The binder covers a patch of C-type lectin domain family 3 member A where a helix lies beside a group of loops, a surface that mixes polar side chains with hydrophobic ones.

Target sequence: MDKKDGDLKTQIEKLWREVNALKEMQALQTVCLRGTKVHKKCYLASEGLKHFHEANEDCISKGGTLVIPRNSDEINALRDYGKSSLPGVNDFWLGINDMVTEGKFVDVHGVTISFLNWDRAQPNGGKRENCALFSQSAQGKWSDEVCRSSKRYICEFIIPK

Starting binder, a 63-residue minibinder: PPHMTLEELGEAIDELSREVKEYYREVEASGNATEEQYETIDELERELFILWYEHFELERRAQ

Folding the sequences together gives this model.
């Protein structure tokens, strides 16, 4: 039985997708060499200051997003990484905000967050402070801030299986 | 209007991101931003975030 041209085109398209996936994995490994690997994530600290949206777009352009800590272990990892990679920097952007609906905090994917790590009496900025900061002086607790502020940041990159 | 495609969302995001950057530059050049200018930035940034949300949501469905 002869193999049809349609079967060959389908196999070529699958191989092309696999090649592109390998290229993306190779790019991720390069970023992980410049940053640090923690569990199933890589972190990469910023070289400069940016507004929240510019910071997230910078991370997205590199294949990641602003960091979204999901548990206490990731908080501790970010404290350690931030001390070594952002020396003397007290706070940096998290990928968490309530810009769309005041009081409803979501991650940068728009998903309502389930892990909360607000500092005492935080958030306290109301409608003006819609973006979250990680604070080293507060042992990794969060505070809110005006999204237009210029802050250092850390990108996270999810390691695929 | 009907759903935007991933490509259309990406183009809308790129265009709005440029608009936000240009407006920030104008506001910073003034040295004395008005409340109306800040409100405009906040609205544009909210719209940009909504477009990113839709983009990520559509990517999840396409898997």
């Amino acid at each position: 039985m002869d193999k049809k041209d349609g079967d060959l085109k389908t196999q070529i398209e699958k191989l092309w997708r696999e090649v592109n996936a390998l290229k993306e994995m190779q790019a991720l490994q390069t970023v992980c060499l410049r940053g640090t690997k923690v569990h199933k994530k890589c972190y990469l600290a910023s070289e400069g200051l940016k507004h929240f949206h510019e910071a997230n777009e910078d991370c997205i352009s590199k294949g990641g997003t602003l960091v979204i800590p999901r548990n206490s272990d990731e908080i501790n990892a970010l404290r350690d990484y931030g001390k070594s990679s952002l020396p003397g920097v007290n706070d940096f952007w998290l990928g968490i905000n309530d810009m769309v609906t005041e009081g409803k905090f979501v991650d940068v994917h728009g998903v309502t967050i389930s892990f909360l790590n607000w500092d005492r009496a935080q958030p306290n900025g109301g409608k003006r402070e819609n973006c979250a900061l990680f604070s080293q002086s507060a042992q990794g607790k969060w505070s809110d801030e005006v999204c237009r502020s210029s802050k250092r940041y850390i990108c996270e990159f999810i390691i695929p299986k | 209007p009907p759903h935007m495609t991933l490509e259309e969302l990406g183009e809308a995001i790129d265009e709005l991101s440029r608009e936000v950057k240009e407006y920030y530059r104008e506001v910073e050049a003034s040295g004395n931003a008005t409340e109306e200018q800040y409100e405009t930035i906040d609205e544009l940034e909210r719209e940009l975030f909504i477009l990113w949300y839709e983009h990520f949501e559509l990517e999840r469905r396409a898997q």

The target's helix presents H53 and E57, while its loops supply H51, N97, M99, V100, the stretch from V106 to G110, and R148. The binder meets them mostly with its second helix, from Y38 to F56, and its first helix adds S17 and Y24. All structures here are computed, and each gain or loss in binding is a prediction that no measurement has confirmed. Every round edits the parent sequence, meaning the best design so far, and is compared with it.

Round 1 combines S17K and L48R, and predicted binding is reduced. In the parent, S17 hydrogen-bonds to the target's E57 and L48 rests against its H53. The variant cannot be placed reliably on the target, so there are no new contacts to read, and the two added positive charges cannot be judged separately.

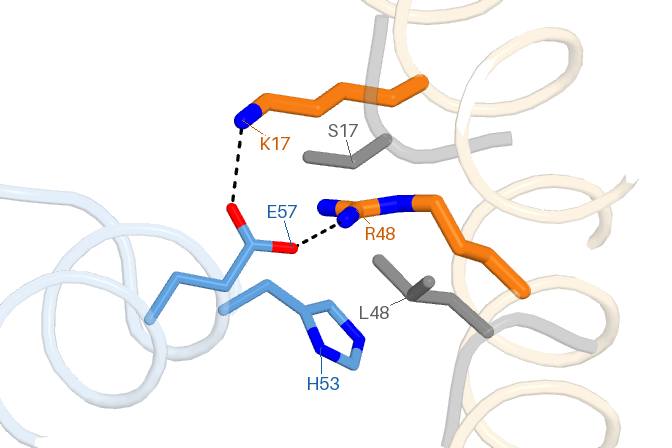
S17K and L48R near the target's H53 and E57, with old side chains in gray, new ones in orange and target residues in blue. These views use one predicted model apiece and draw its polar contacts as dashes; the text counts only contacts that most of the models share.

Round 2 makes E45R, which underperforms in silico. The glutamate lies against the target's H53 and shares a backbone hydrogen bond with it. With arginine, the binder's position becomes uncertain. A long, positively charged side chain may be hard to fit against that histidine.

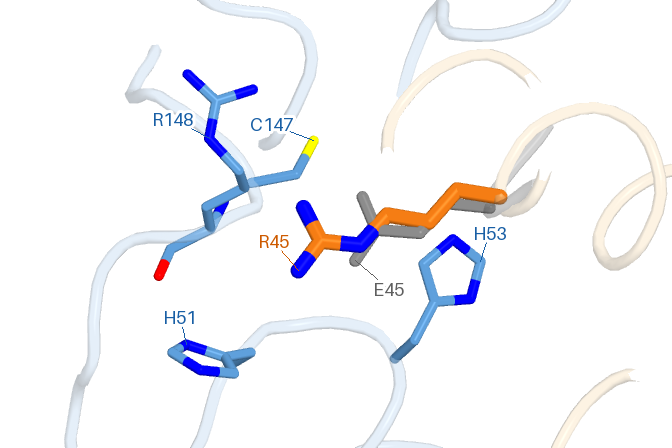
E45R laid onto the parent's pose, with the target's H51, H53, C147 and R148.

In round 3, E45Q with L48F is expected to give a weaker binder. Both original residues touch the target's H53, and again no dependable arrangement emerges for the variant. The cause could be the loss of charge at 45, the bulkier ring at 48, or both.

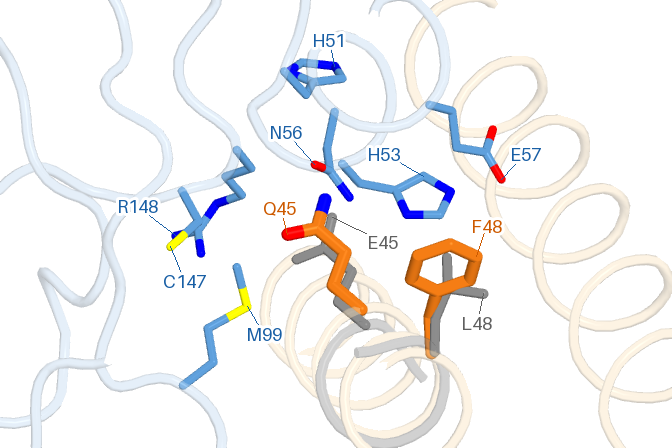
E45Q and L48F beside the target's H51, H53, N56, E57, M99 and R148.

Round 4 brings Y24T, which is predicted to improve binding. The tyrosine touches the target's H51 and R148, whereas threonine keeps only H51. Farther along, the binder's F49 trades the target's V108 for F52, and the binder's Y53 picks up V108 and a hydrogen bond to N97. Removing the large ring may let the second helix settle more closely against the loops. T24 joins the parent sequence.

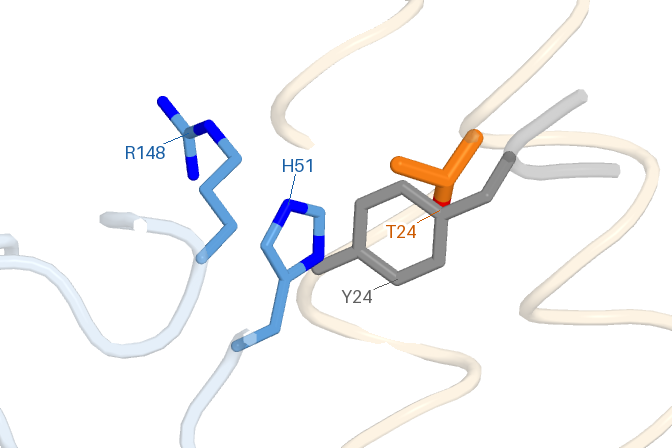
Y24T with the target's H51 and R148.

With E45V in round 5, predicted binding is improved. Valine gives up the hydrogen bond to the target's H53 but stays against that residue and also reaches M99. The binder's V20 and W52 now meet H53, and its R46 bonds to the backbone of V100, although L48 leaves H53, F49 leaves N97 and W52 loses a hydrogen bond to E57. Taken with the arginine and glutamine variants, this suggests that a compact nonpolar group best suits the space between the histidine and the methionine. V45 is carried forward.

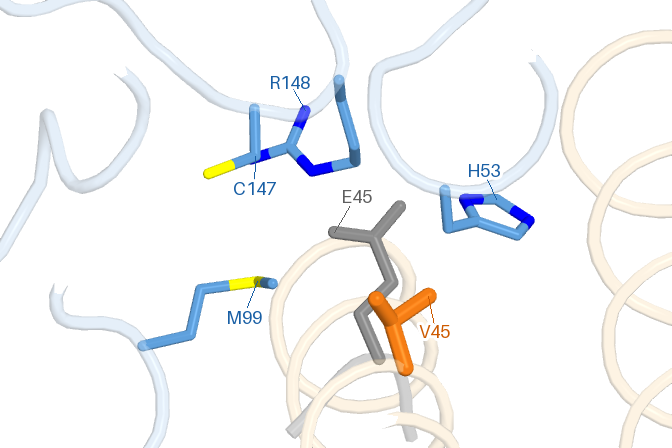
E45V with the target's H53, M99, C147 and R148.

Round 6, F49W, is predicted to impair binding. Phenylalanine touches the target's F52, H53 and M99, and tryptophan keeps these while extending to N56 and V108. The wider reach does not explain the loss, though the larger ring may crowd the middle of the interface.

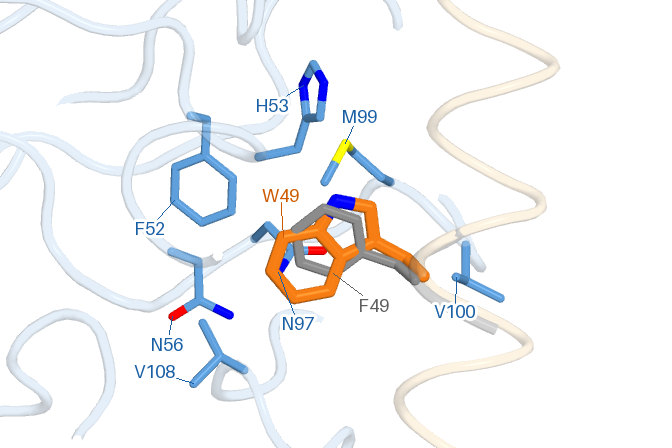
F49W among the target's F52, H53, N56, M99 and V108.

Round 7 pairs V20I with F49I, and the variant outperforms the parent in silico. I20 touches the target's H53 as valine did, while I49 withdraws from F52 and H53 and keeps M99. The binder's W52 gains the target's F52 and N56, and L48 returns to H53. W52's contact with I60 and R46's bond to the V100 backbone are lost. A smaller residue at 49 may make room for its neighbours, which would fit the tryptophan result, but neither edit can be credited alone. Both are kept.

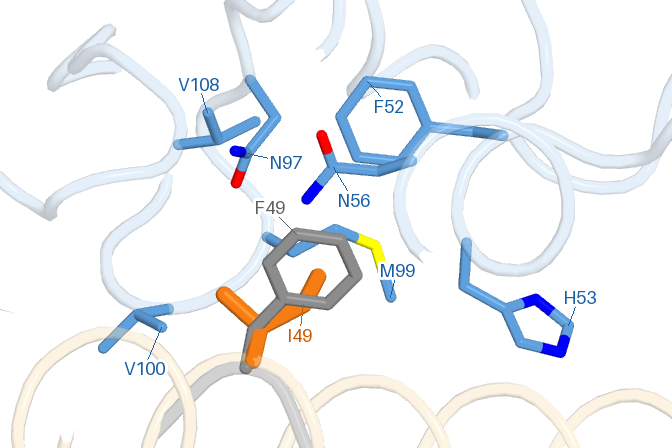
F49I with the target's F52, H53, N56, M99 and V108.

In round 8, Y53W and F56H leave predicted binding essentially unchanged. The binder's W53 still covers the target's V100, V106, H109 and G110, but lacks the tyrosine's contact with V108 and its hydrogen bond to N97. H56 stays against the target's H109 and adds a hydrogen bond to it. Elsewhere, the binder's I49 gains V100, and its W52 gains I60 and a bond to E57. Gains and losses may cancel, and the parent stands.

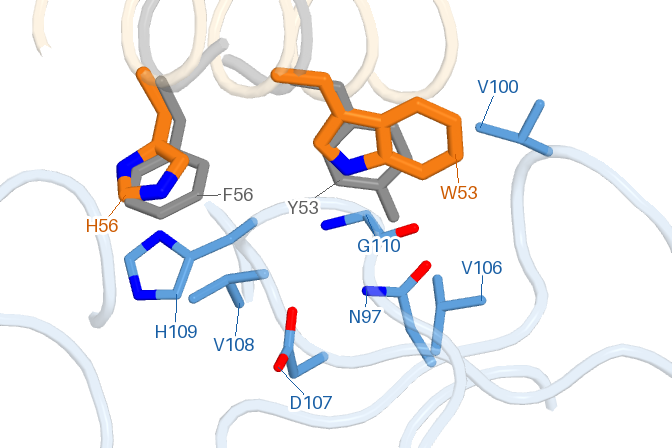
Y53W and F56H with the target's N97, V100 and V106 through G110.

Round 9 makes E35G, and the result is expected to be a much weaker binder. E35 only grazes the target's R128, yet the variant has no well-defined position on the target. So slight a contact does not explain the drop. Glycine might loosen the second helix, or the negative charge might matter at longer range.

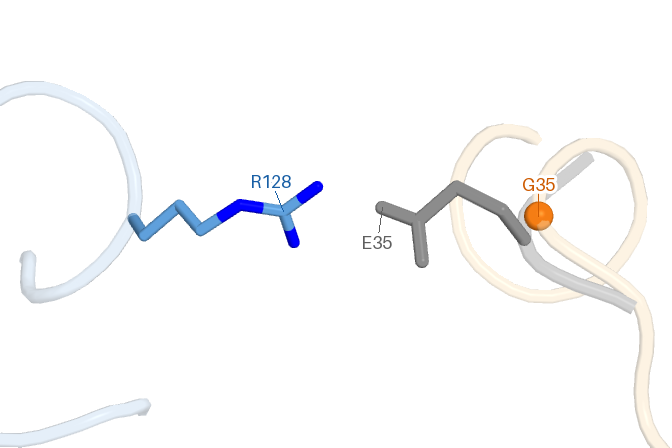
E35G laid onto the parent's pose, with the target's R128.

Y53I, in round 10, performs about as well as the parent in silico. Isoleucine keeps the target's H109 and G110 but loses V100, V106, V108 and the hydrogen bond to N97, while the binder's W52 exchanges the target's F52 for I60. The tyrosine's broad footprint seems to count for less than its extent suggests. The edit is not adopted.

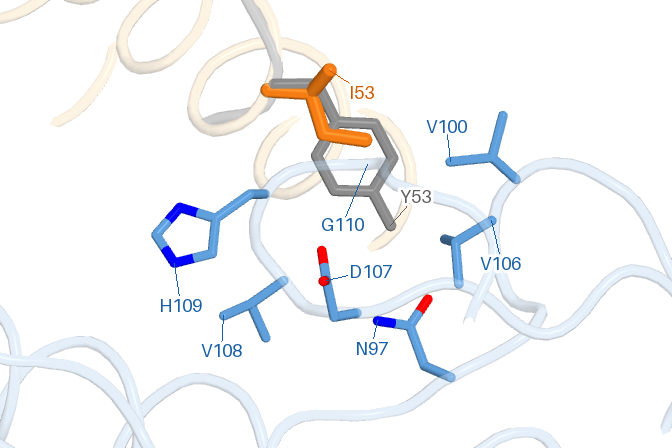
Y53I with the target's N97, V100 and V106 through G110.

Round 11 introduces E35H, which is predicted to impair binding severely. The binder docks differently, and in place of the glutamate's faint contact with R128, the histidine touches the target's K4 and hydrogen-bonds to D5, near the N-terminus. Since glycine and histidine both fare badly, the loss of glutamate is a likelier cause than anything peculiar to either replacement.

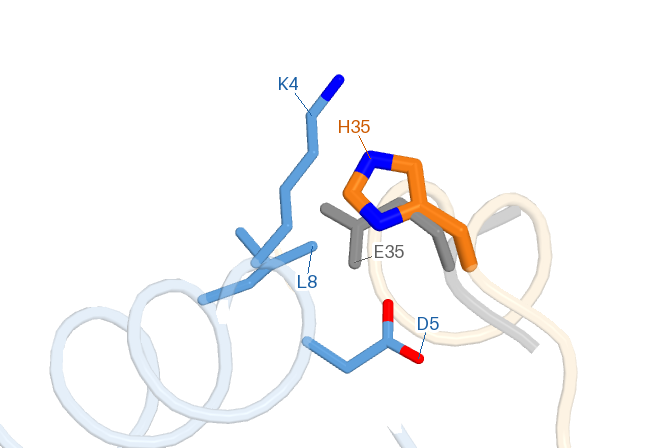
E35H with the old binder laid onto the new pose, beside the target's K4, D5 and L8.

After Y53H in round 12, predicted binding is about the same. The binder's new histidine gives up N97 and the target's valines, keeps H109 and G110, and hydrogen-bonds to the G110 backbone. The binder's I49 also reaches V100. Every residue tried at 53 touches H109 and G110, which may be all this position needs to do. Tyrosine stays.

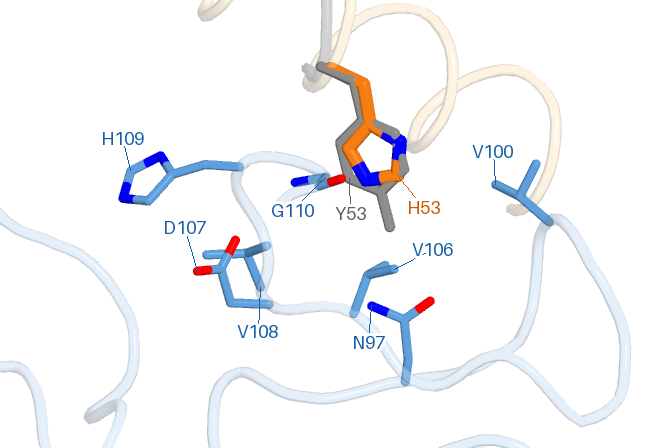
Y53H with the target's N97, V100 and V106 through G110.

Round 13, R46A, makes no clear difference to predicted binding. Arginine lies across the target's M99 and V100 and hydrogen-bonds to the M99 backbone, whereas alanine hardly reaches either residue. The binder's I49 gains V100, perhaps in compensation. The hydrogen bond appears dispensable, but with no gain the parent is retained.

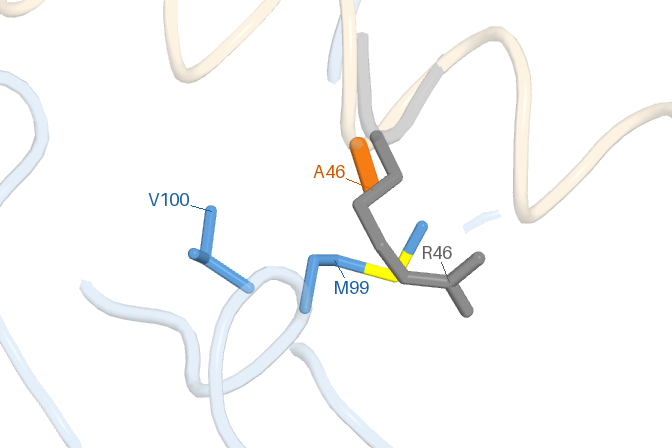
R46A with the target's M99 and V100.

In round 14, S17R is expected to bind about as well as the parent. The serine's hydrogen bond to the target's E57 becomes a salt bridge, and the binder's W52 also bonds to E57. An ion pair at the rim may gain little over contact with water, and serine is kept. This tolerance of positive charge hints that L48R was the problem in round 1, although both the side chain and the parent differ here.

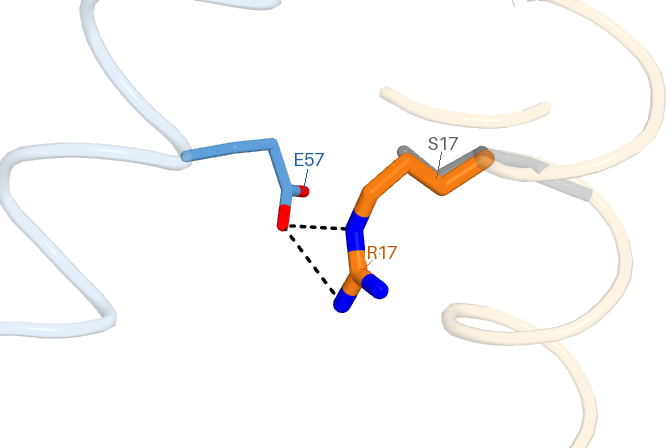
S17R with the target's E57.

Round 15 makes R46K, and predicted binding holds roughly level. Lysine still lies along the target's M99 and V100, presumably through its aliphatic stem, but makes no bond to the M99 backbone. That agrees with the alanine result, and the parent is unchanged.

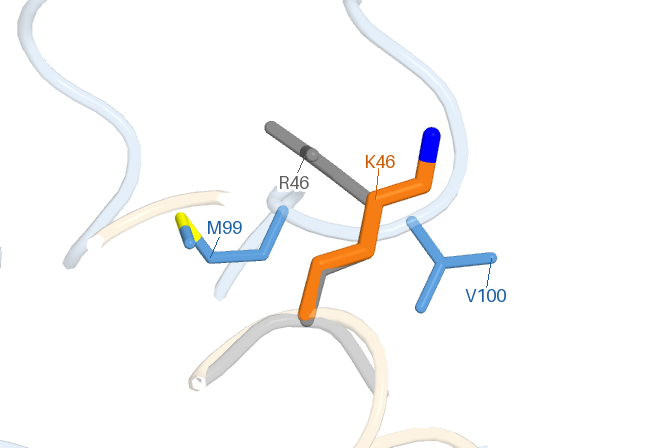
R46K with the target's M99 and V100.

Round 16 combines R46Q and I49K, and predicted binding is sharply reduced. Both parent residues touch the target's M99, with R46 also covering V100, and the variant cannot be positioned with any certainty. Burying a lysine's charge against methionine is a plausible cost, but the glutamine may contribute too.

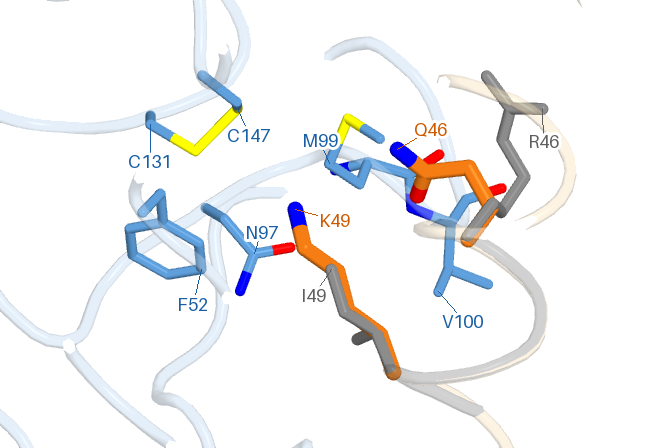
R46Q and I49K laid onto the parent's pose, with the target's F52, N97, M99 and V100.

E28G, in round 17, underperforms by a wide margin in silico. The glutamate merely brushes the target's H51, and the glycine variant yields no trustworthy complex. The contacts do not account for this. Glycine is a poor helix former and may destabilize the binder's first helix.

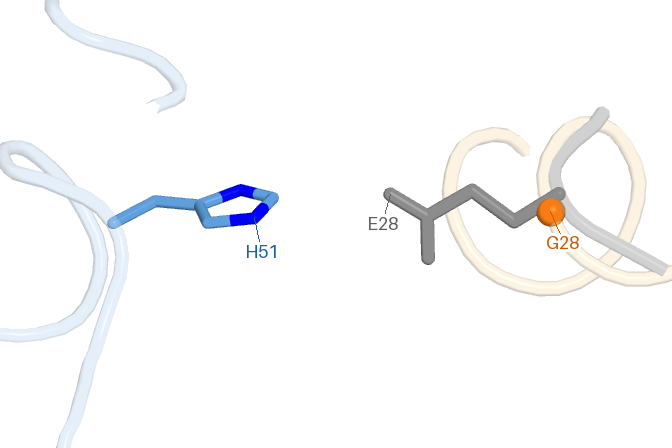
E28G laid onto the parent's pose, with the target's H51.

Round 18 makes R46N, which is expected to give a far weaker binder, with no reliable placement on the target. Losing arginine's charge, its backbone bond or its cover of M99 and V100 cannot be the whole reason, because alanine is tolerated. Asparagine favors helices less than alanine, lysine or arginine, and its short polar side chain may sit poorly beside those hydrophobic residues.

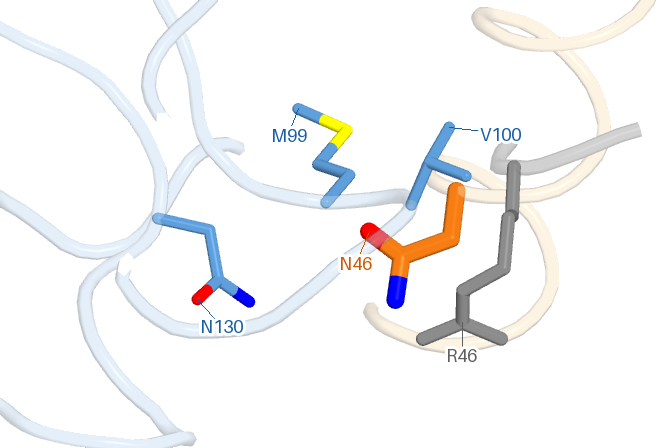
R46N with the target's M99, V100 and N130.

The best design overall is the one from round 7, carrying V20I, Y24T, E45V and F49I. It far outperforms the starting binder in silico, and its interface is modelled with confidence.

Final sequence: PPHMTLEELGEAIDELSREIKEYTREVEASGNATEEQYETIDELVRELIILWYEHFELERRAQ

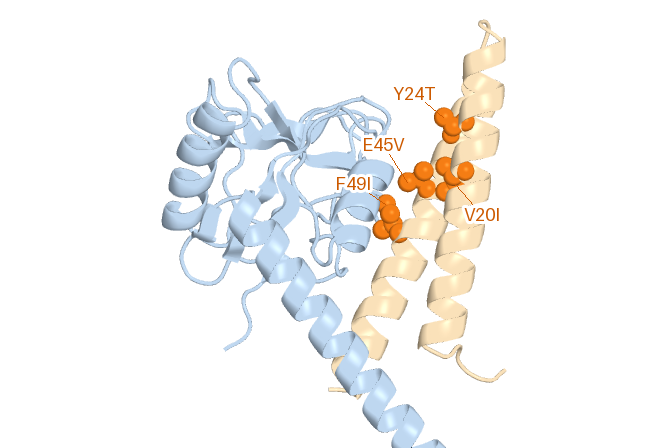
The final complex, with the target in pale blue, the binder in pale orange and the side chains that differ from the start as orange spheres.

On this target, the predictions favor a hydrophobic centre of modestly sized side chains. The binder's I20, V45 and L48 surround the target's H53, V45 and I49 meet M99, and I50 meets V100. The large ring belongs at the binder's W52, which spans the target's F52, H53, N56, E57 and V108. Toward the edges, the binder's Y38, I41 and D42 hold R148, with D42 forming a salt bridge, and its Y53 and F56 cover the loop around H109, though several of these residues were never varied. There is latitude at binder position 53, where isoleucine and histidine also serve, at 17, which takes serine or arginine opposite E57, and at 46, which takes arginine, lysine or alanine.

The predictions also favor threonine over tyrosine at 24, and keeping E28 and E35 despite their slight contacts. They argue against arginine at 45, tryptophan at 49, asparagine at 46 and glycine at these helical positions. Positive charge at 48 or 49 is also suspect, though it was seen only in paired edits.